# Reading an antibody interface on a viral pterin synthase

The target was a putative 6-pyruvoyl tetrahydrobiopterin synthase from a viral metagenome, possibly just one domain of it. The site lay mainly along a helix, the loop after it and the neighbouring strands.

Target sequence: MIIGRVFHFDAAHHLPKHPGWCKNLHGHTWKVTVEVSGYINTETRMVMDLKDLKALVKGLLDVYDHQCLNDFMSMPTCEFLTLILHDGLQYLLPSGVKMHSIQVQEGEGGYAREEHC

Starting antibody Fv: VH: DVQLQESGPSLVKPSQTLSLTCSVTGDFVIIPLLSWIRKFPGNRLEYMGYVLDGIGTGYNPSLKSRISITRDTSKNQYYLDLNSVTTEDTATYYCANLDRGYWGQGTLVTVSA VL: DIVLTQSPATLSVTPGNSVSLSCRASQSINDSLHWYQQKSHESPRLLIKYASTRASGIPSRFRGRGRGTRFRLSINSVETEDFGMYFCQQSYDKLYTFGGGTKLEIK

Predicted structure:
């Protein structure tokens, strides 16, 4: 069974090795879509409580919210941010729950997605 | 490609602190979740703990009073400190990102008087 | 702690034959079991994740199966490069644990 939530945070970045405008500091509202999978618990009838998923993801995103991503990584692309959030959530999820997918979108523009098949 | 490399002393005396460095090179500048694992003589593997970049750490309860895992954001390096070592801490130490299958080559640390 | 028990401790095989390695968990871990290979003087290499999914670049002769408490790793037509140690590892909870290993050696 797959469950998911959508999140947003605001952060600036620049891509120092990029040949165009992205080398200059600029900001986005980042959209993060998280999906997790597991068996439905027979007592709770849930994979996990969506409030607990919200708390875990917010705990990670709050580190970057209203920050410059370059303070945390040298080349903060959509792809690299996706990998960082994936690995963090994968480890922090409760027993029996695993990452299914994560998607990170720059504003209304491009996105990166990590998915387990 | 990502490469992890452990470094530090190969011999440590009992009661001292074992200190190791994990250096990350390649396509990723930072490993977001970096774990330390050790392999004892006789091939038993033990998960020691992790650092999650920007968020925090978690430790094996059997080591919690003696272990510290940290990182230097400016050098793309991660550190393991294990206090008050005994001969039972003799092992090959690895840094790794387990979920992605990246492991260092390991460094043997012998604890001996 | 979740204890993983691997059997047999040592498995001798002639290249070209097929083998199966066992890992048993002390409690249900659903499919949260992973298999590693470690050759002498090398780091562990991830073979199978989540019981049955081959990691990138792993030959199809490696196959995993199982769920709950009983898991197996099969190697069809063992090649000379396959000899070494094999470990299972669980990620069902945050305190990852490993099995004691199975040594695969030439007969």
């Amino acid at each position: 069974m797959i469950i998911g939530r959508v999140f947003h945070f605001d952060a600036a970045h620049h891509l120092p090795k990029h040949p165009g405008w992205c080398k200059n500091l600029h900001g986005h509202t980042w959209k993060v879509t998280v999906e997790v999978s597991g068996y439905i618990n027979t007592e709770t009838r849930m994979v996990m409580d969506l409030k607990d998923l919200k708390a875990l993801v917010k705990g990670l995103l709050d580190v970057y919210d209203h920050q410059c991503l370059n303070d945390f990584m040298s080349m903060p692309t959509c792809e690299f941010l996706t990998l960082i959030l994936h690995d963090g959530l994968q480890y922090l999820l409760p027993s029996g729950v695993k990452m299914h997918s994560i998607q990170v979108q720059e504003g209304e523009g491009g996105y990166a997605r990590e998915e387990h098949c | 490609d990502v490469q992890l490399q452990e470094s530090g002393p190969s011999l440590v005396k009992p009661s001292q602190t074992l200190s190791l460095t994990c250096s990350v090179t390649g396509d990723f500048v930072i490993i977001p979740l970096l774990s330390w694992i050790r392999k004892f003589p006789g091939n038993r593997l033990e998960y020691m703990g992790y650092v999650l970049d920007g968020i925090g750490t978690g430790y094996n309860p059997s080591l919690k009073s003696r272990i510290s895992i940290t990182r230097d954001t400016s050098k793309n390096q991660y550190y393991l400190d294990l206090n008050s070592v005994t001969t039972e801490d003799t092992a090959t130490y690895y840094c790794a990102n387990l979920d992605r299958g990246y492991w260092g080559q390991g460094t043997l640390v012998t604890v001996s008087a | 702690d979740i204890v993983l028990t691997q059997s047999p401790a040592t498995l001798s095989v002639t290249p070209g034959n097929s083998v199966s390695l066992s890992c048993r968990a002390s409690q249900s871990i659903n499919d949260s079991l992973h298999w590693y290979q470690q050759k002498s003087h090398e780091s562990p290499r991830l073979l199978i994740k989540y019981a049955s999914t081959r990691a990138s670049g792993i030959p199809s002769r490696f196959r995993g199966r199982g769920r709950g408490t009983r898991f197996r790793l099969s190697i069809n037509s063992v090649e000379t490069e396959d000899f070494g140690m094999y470990f299972c590892q669980q990620s069902y909870d945050k305190l990852y644990t490993f099995g004691g290993g199975t040594k695969l050696e030439i007969k």

Numbering is sequential along each chain, not by an antibody scheme. Binder residues are marked heavy or light, and all others belong to the target. Structures and outcomes were computed rather than measured, so every statement about binding is a prediction.

At the start, the heavy chain lay against the helix from F80 to Y91, while the light chain reached Q90, Y91, S95, G96, K98 and Y39. Each mutant was made from, and compared with, the best design so far.

## Heavy D53Y and light S32F

Neither heavy D53 in CDR-H2 nor light S32 in CDR-L1 had a steady contact. With both swapped for aromatics, the modelled interface improved, and the pair was carried forward. Heavy Y53 packed on F72, and light F32 lay across G96, V97 and K98. The rings probably buried surface that the short polar side chains could not reach, though either might have supplied the gain.

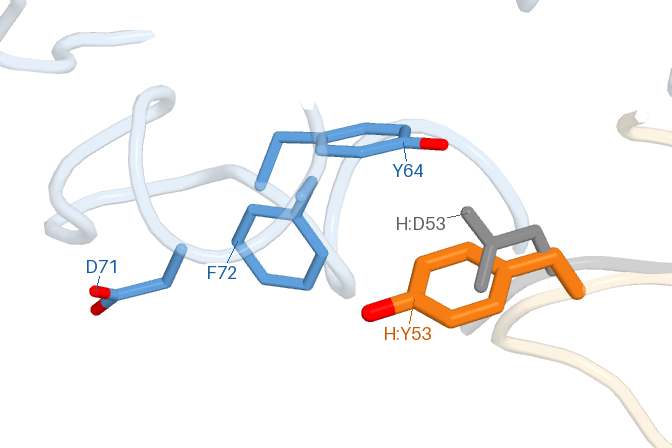
Heavy D53Y near target Y64, D71 and F72, with the old side chain gray, the new one orange and target residues blue. The close-ups each come from a single predicted structure, whose polar contacts are dashed; the description keeps to bonds found in a majority of the models.

## Heavy I30T and light N30G

Heavy I30 rested on F72 and light N30 on Y39. Swapping them for threonine and glycine was predicted to be harmless, without displacing the best design so far. Both positions lost touch with the target, but heavy Y53 picked up M73 and I84, which may have compensated.

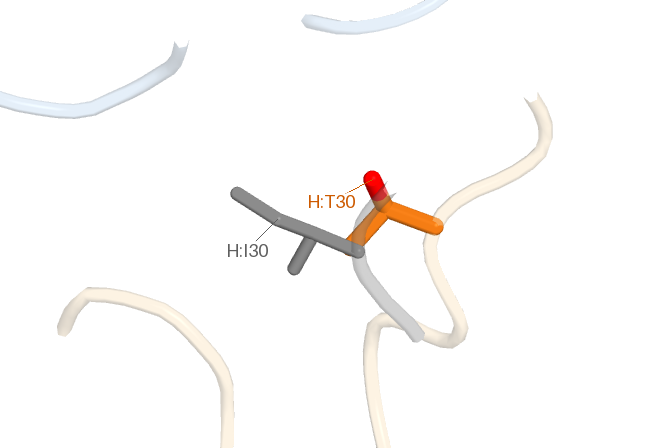
Heavy I30T, with the old binder laid onto the new pose and no target residue close enough to draw.

## Heavy R100N and light Y50W

Heavy R100 in CDR-H3 formed salt bridges with D87 and E114, while light Y50 hydrogen-bonded to Q90 and packed on K98. The mutant was expected to bind about as well and was set aside. Heavy N100 hydrogen-bonded to D87, light W50 packed on Q90 and K98, and heavy D27 gained a backbone hydrogen bond to S74. The salt bridges appeared replaceable, at least in this combination.

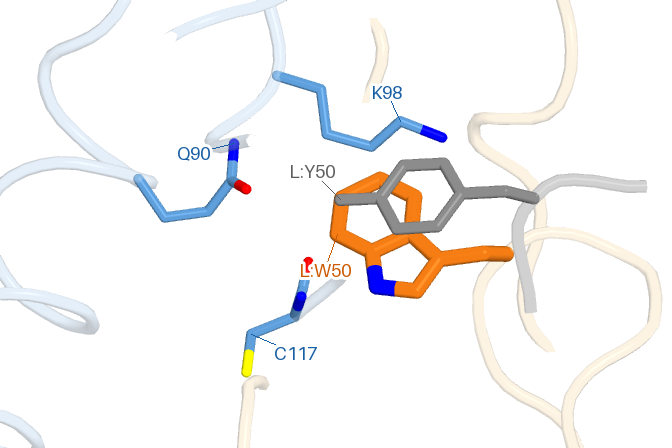
Light Y50W beside target Q90, K98 and C117.

## Heavy D27Y and light F32M

Heavy D27 only grazed F80, whereas light F32 covered G96, V97 and K98. These swaps left the modelled interface about level and were not kept. Heavy Y27 still just brushed F80, and light M32 retained only G96. The contacts did not explain why that loss cost so little.

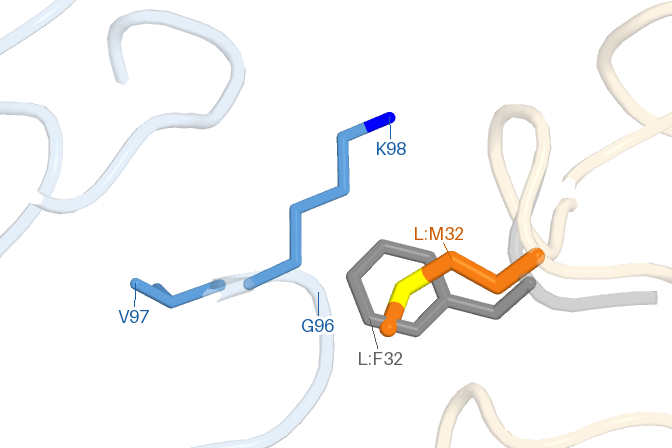
Light F32M against target G96, V97 and K98.

## Heavy D27W and light K94I

Heavy D27 sat at the edge of F80. Light K94 in CDR-L3 packed on Y91 and L92 and made a backbone hydrogen bond to Y91. The pair was predicted to be very harmful and was dropped. No reliable pose emerged, so there were no contacts to interpret. Since tyrosine had been tolerated at heavy 27, I would suspect the branched isoleucine, although the bulkier tryptophan could also have been responsible.

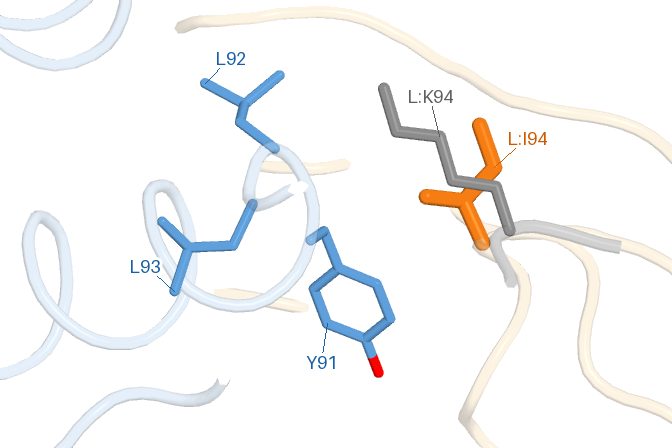
Light K94I near target Y91, L92 and L93.

## Heavy D99L

Heavy D99 in CDR-H3 made only glancing contact with Q90. The leucine mutant was expected to be a stronger binder and became the best design so far. Heavy L99 packed on both D87 and Q90. The swap probably helped by covering the helix surface and by removing a negative charge near the target's own D87.

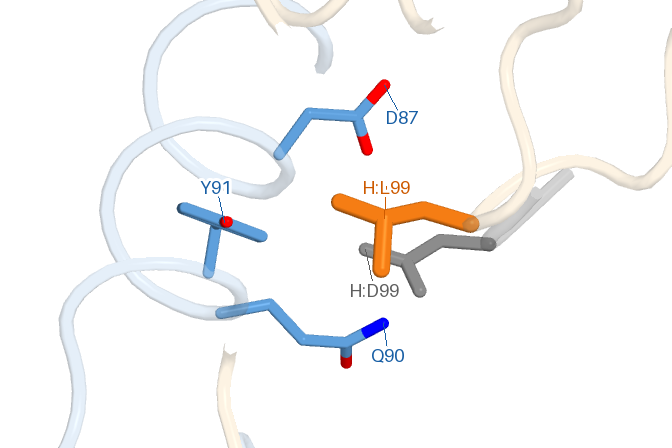
Heavy D99L beside target D87, Q90 and Y91.

## Heavy L52R and light Y92R

Heavy L52 packed on L92. Light Y92 lay over S95 and G96, with a backbone hydrogen bond to S95. With arginine at both positions, the modelled interface deteriorated sharply, and the mutant was discarded. The complex could not be placed with confidence. A charge may have been unwelcome against L92, or the loop may have needed the tyrosine ring.

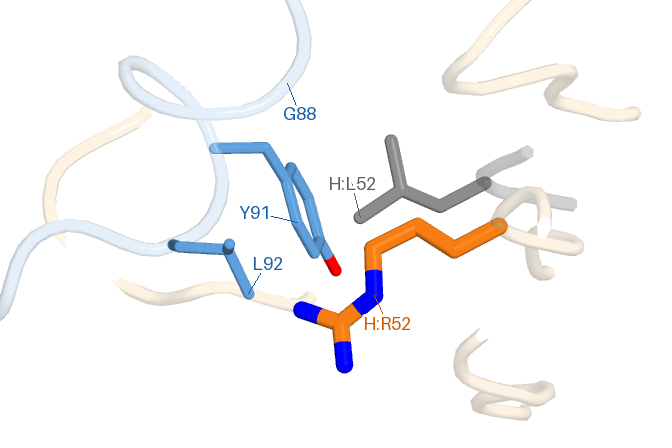
Heavy L52R near target G88, Y91 and L92.

## Heavy L99D and light Y92R

This mutant returned heavy L99, which packed on D87 and Q90, to aspartate and swapped light Y92, over S95 and G96, for arginine. It was expected to be a much weaker binder and was rejected. Again no trustworthy pose emerged. Earlier designs had docked with heavy D99, so the arginine probably contributed beyond the cost of the reversion.

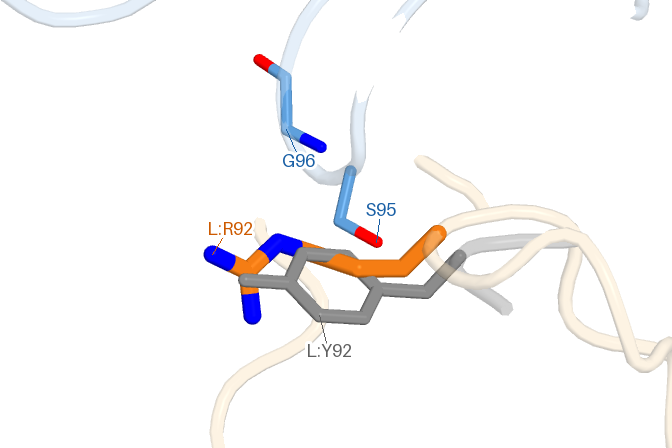
Light Y92R near target S95 and G96.

## Heavy F28Y

Heavy F28 in CDR-H1 was by then only brushing F80. Adding a hydroxyl was predicted to be harmless but no help, and phenylalanine stayed. Heavy Y28 packed on F80, yet this peripheral contact apparently counted for little.

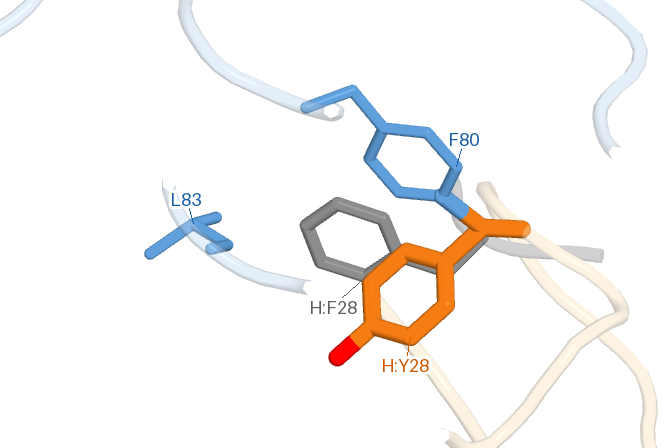
Heavy F28Y beside target F80 and L83.

## Heavy F28D and heavy Y53P

Heavy F28 skimmed F80, and heavy Y53 packed on F72. Replacing both rings left predicted binding about the same, so neither swap was adopted. Heavy D28 found a salt bridge with K17 and a hydrogen bond to S74, while heavy P53 merely grazed Y64. The new polar contacts may have offset the lost packing.

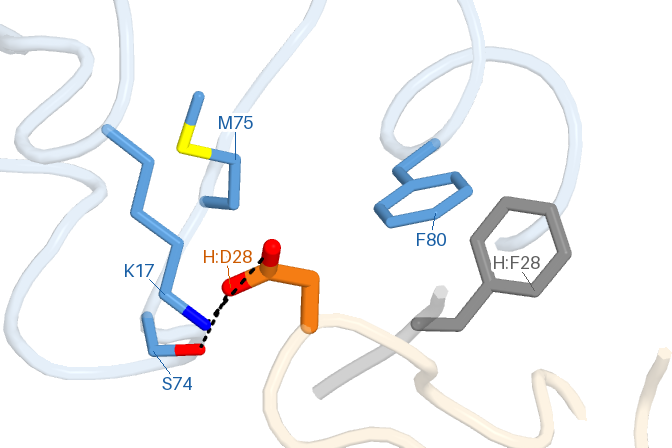
Heavy F28D near target K17, S74, M75 and F80, with the old binder laid onto the new pose.

## Light D31N and light Y92R

Light D31 formed a salt bridge with K98, and light Y92 sat on S95 and G96. Together the swaps were predicted to be harmful and were left behind. Light N31 hardly reached K98, and light Y50 lost its packing there. Light R92 kept its backbone hydrogen bond and packing at S95 but left G96. Glycine exposes flat backbone that suits a ring, which may explain why every mutant with this arginine fared worse, though it was never tested alone.

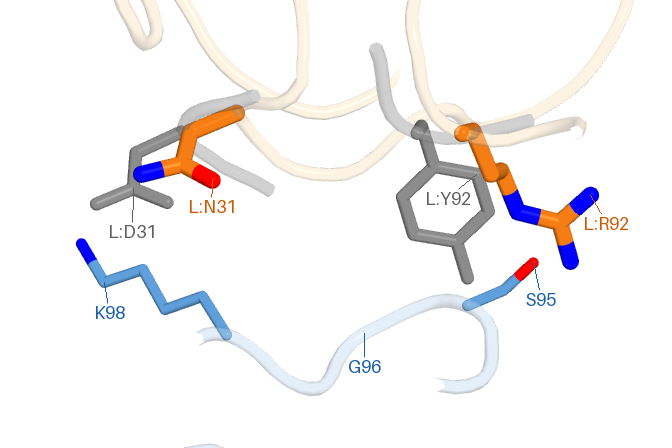
Light Y92R and light D31N with target S95, G96 and K98.

## Heavy L33F

Heavy L33 in CDR-H1 packed on Y91. With phenylalanine, the modelled interface was essentially unchanged, and leucine was retained. The ring met the same tyrosine and gained no new partner, so extra hydrophobic bulk seemed to offer nothing.

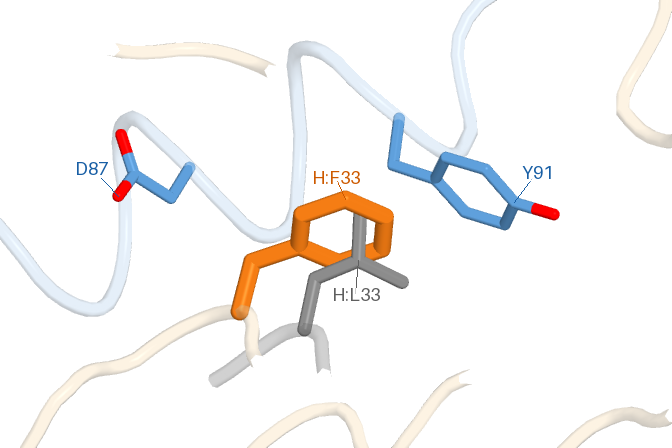
Heavy L33F beside target D87 and Y91.

## Heavy P32R and light Y96H

Heavy P32 sat on I84 and D87, and light Y96 packed on Y91. The mutant was expected to be a weaker binder and was not kept. Heavy R32 hydrogen-bonded to Y64 and still touched I84, but light H96 nearly lost Y91. Hydrogen bonds from heavy N97 to D87 and from the light K94 backbone to Y91 also disappeared. Either swap could have loosened the fit around the helix.

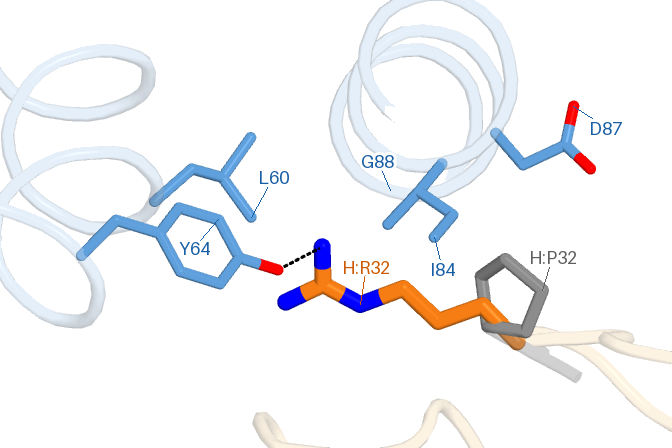
Heavy P32R among target L60, Y64, I84, D87 and G88.

## Light N30T and light F32L

Light N30 lightly touched Y39 and G96, while light F32 spanned G96, V97 and K98. After these swaps the modelled interface deteriorated, and both were dropped. Light T30 packed on Y39, and light L32 kept G96 and K98 but lost V97. That loss was not a sufficient explanation, because methionine had given up more in a mutant that held level.

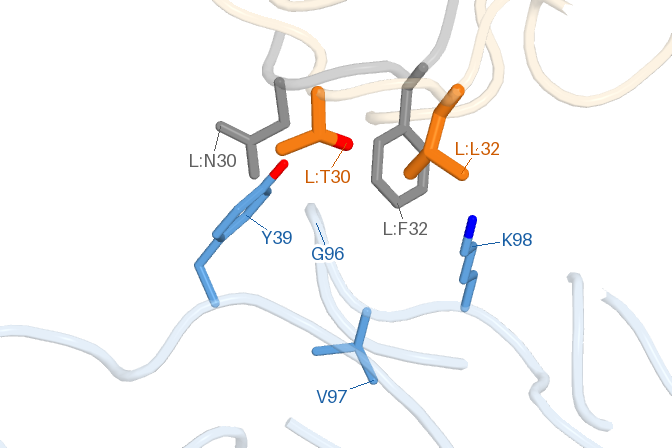
Light F32L and light N30T with target Y39, G96, V97 and K98.

## Heavy L52W

Heavy L52 in CDR-H2 rested on L92. Tryptophan was predicted to be harmless, and the best design so far stood. Heavy W52 packed on L60, G88 and L92 and hydrogen-bonded to the I84 backbone. There was evidently room for a large ring, but the contacts did not explain why filling it brought no gain.

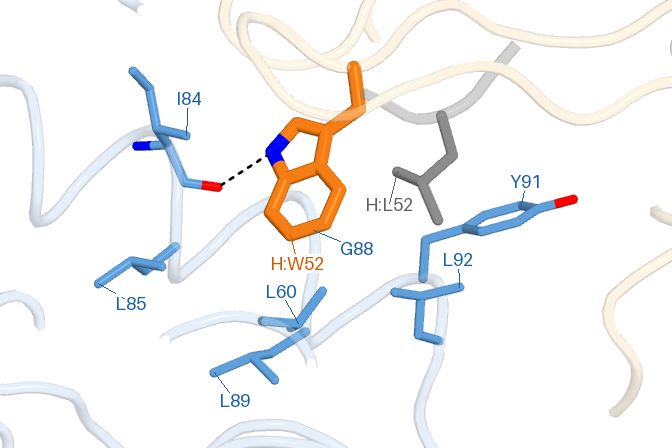
Heavy L52W among target L60, I84, G88, Y91 and L92.

## Heavy L33S

The leucine at heavy 33 packed on Y91. Swapping it for serine was predicted to be helpful, and the change was carried forward. Heavy S33 hydrogen-bonded to D87 through both side chain and backbone while still touching Y91. Heavy S35 gained a hydrogen bond to Y91, although light K94 lost its hold there. The small hydroxyl probably let the loop settle closer and satisfy the carboxylate, which neither leucine nor phenylalanine could do.

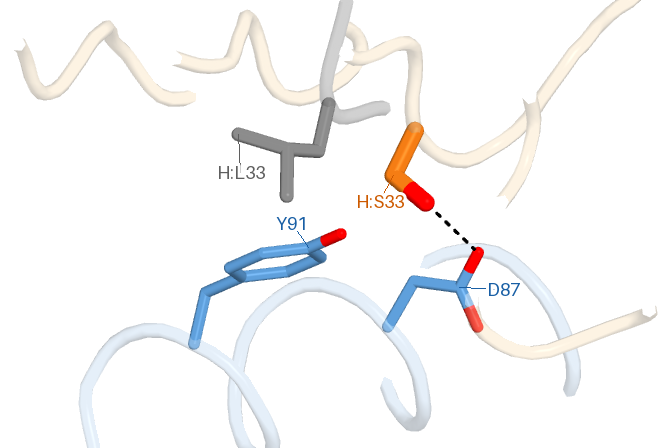
Heavy L33S beside target D87 and Y91.

## Heavy S33A and light D31M

Heavy S33 hydrogen-bonded to D87 and packed on D87 and Y91, while light D31 paired with K98. This mutant was expected to be a weaker binder and was discarded. Heavy A33 kept only Y91, and light M31 packed on K98 without a salt bridge. The result fitted a role for the serine hydroxyl beyond small size, but the lost charge pair could also have accounted for it.

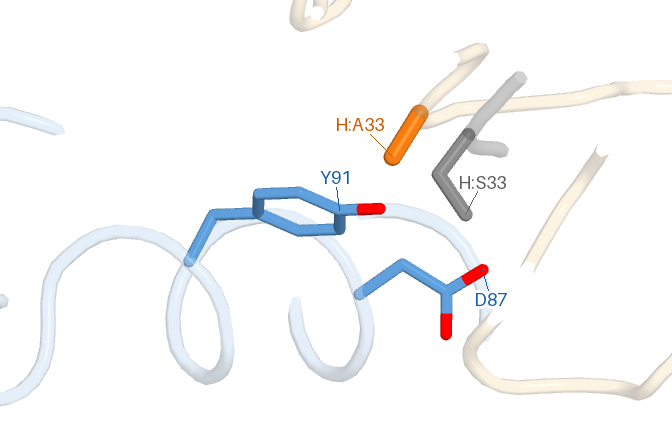
Heavy S33A next to target D87 and Y91.

## Heavy I55G and light S91D

Heavy I55 packed on L60, and light S91 had no steady partner. With glycine and aspartate in their places, the modelled interface improved, and both were kept. Neither new residue held a steady contact. Instead, heavy V29 and heavy I30 gained L83, and light K94 hydrogen-bonded to the Q90 backbone, while heavy F28 left F80 and heavy S33 left Y91. The binder may have reseated slightly, but the contacts did not reveal which swap mattered.

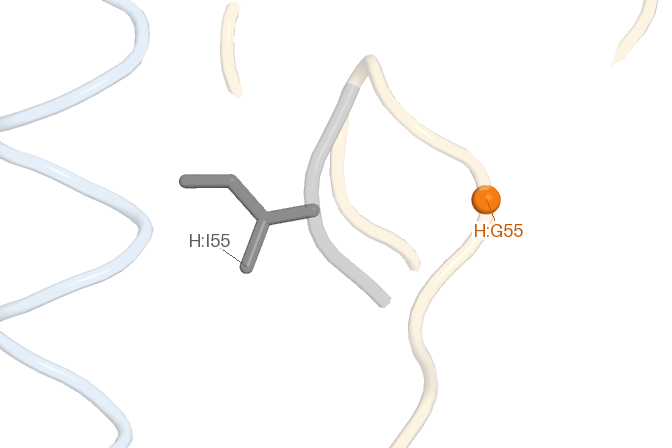
Heavy I55G, with the old binder laid onto the new pose and no target residue near enough to show.

## What this target wants from a binder

The best design overall carried heavy L33S, D53Y, I55G and D99L, with light S32F and S91D. Its interface was confidently modelled, and it was expected to be a much stronger binder than the start.

Final Fv: VH: DVQLQESGPSLVKPSQTLSLTCSVTGDFVIIPSLSWIRKFPGNRLEYMGYVLYGGGTGYNPSLKSRISITRDTSKNQYYLDLNSVTTEDTATYYCANLLRGYWGQGTLVTVSA VL: DIVLTQSPATLSVTPGNSVSLSCRASQSINDFLHWYQQKSHESPRLLIKYASTRASGIPSRFRGRGRGTRFRLSINSVETEDFGMYFCQQDYDKLYTFGGGTKLEIK

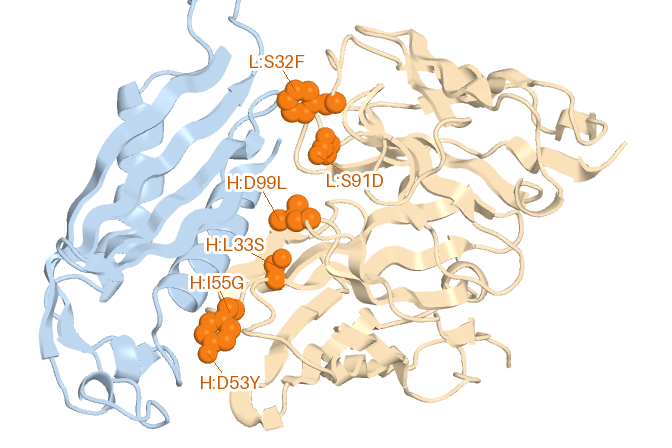
The final complex, with the target pale blue, the binder pale orange and side chains that differ from the start as orange spheres.

The predictions favored an interface centred on D87 and Y91. D87 was met by hydrogen-bond donors at heavy S33 and heavy N97, a salt bridge from heavy R100 and nonpolar packing from heavy L99. The serine and leucine had the clearest support, since each helped as a single swap. Y91 was enclosed by heavy Y50, heavy L52, heavy L99, light K94 and light Y96, with a hydrogen bond from heavy S35.

On one flank, nonpolar side chains at heavy 29, 30, 32 and 53 covered M73, F80, L83 and I84. On the other, the models favored rings at light 32 and light 92 over S95 to K98, though that evidence came from paired swaps. Aspartate at light 31 also seemed worth keeping, even though it ended up against Y39 without its K98 salt bridge.

The predictions argued against acid at heavy 99 and, less directly, against arginine at light 92. Arginine at heavy 32 or heavy 52, isoleucine at light 94 and histidine at light 96 remained suspects from paired swaps. Extra bulk at heavy 28, 33 or 52 brought no predicted gain, whereas matching the side chain to the chemistry around D87 did.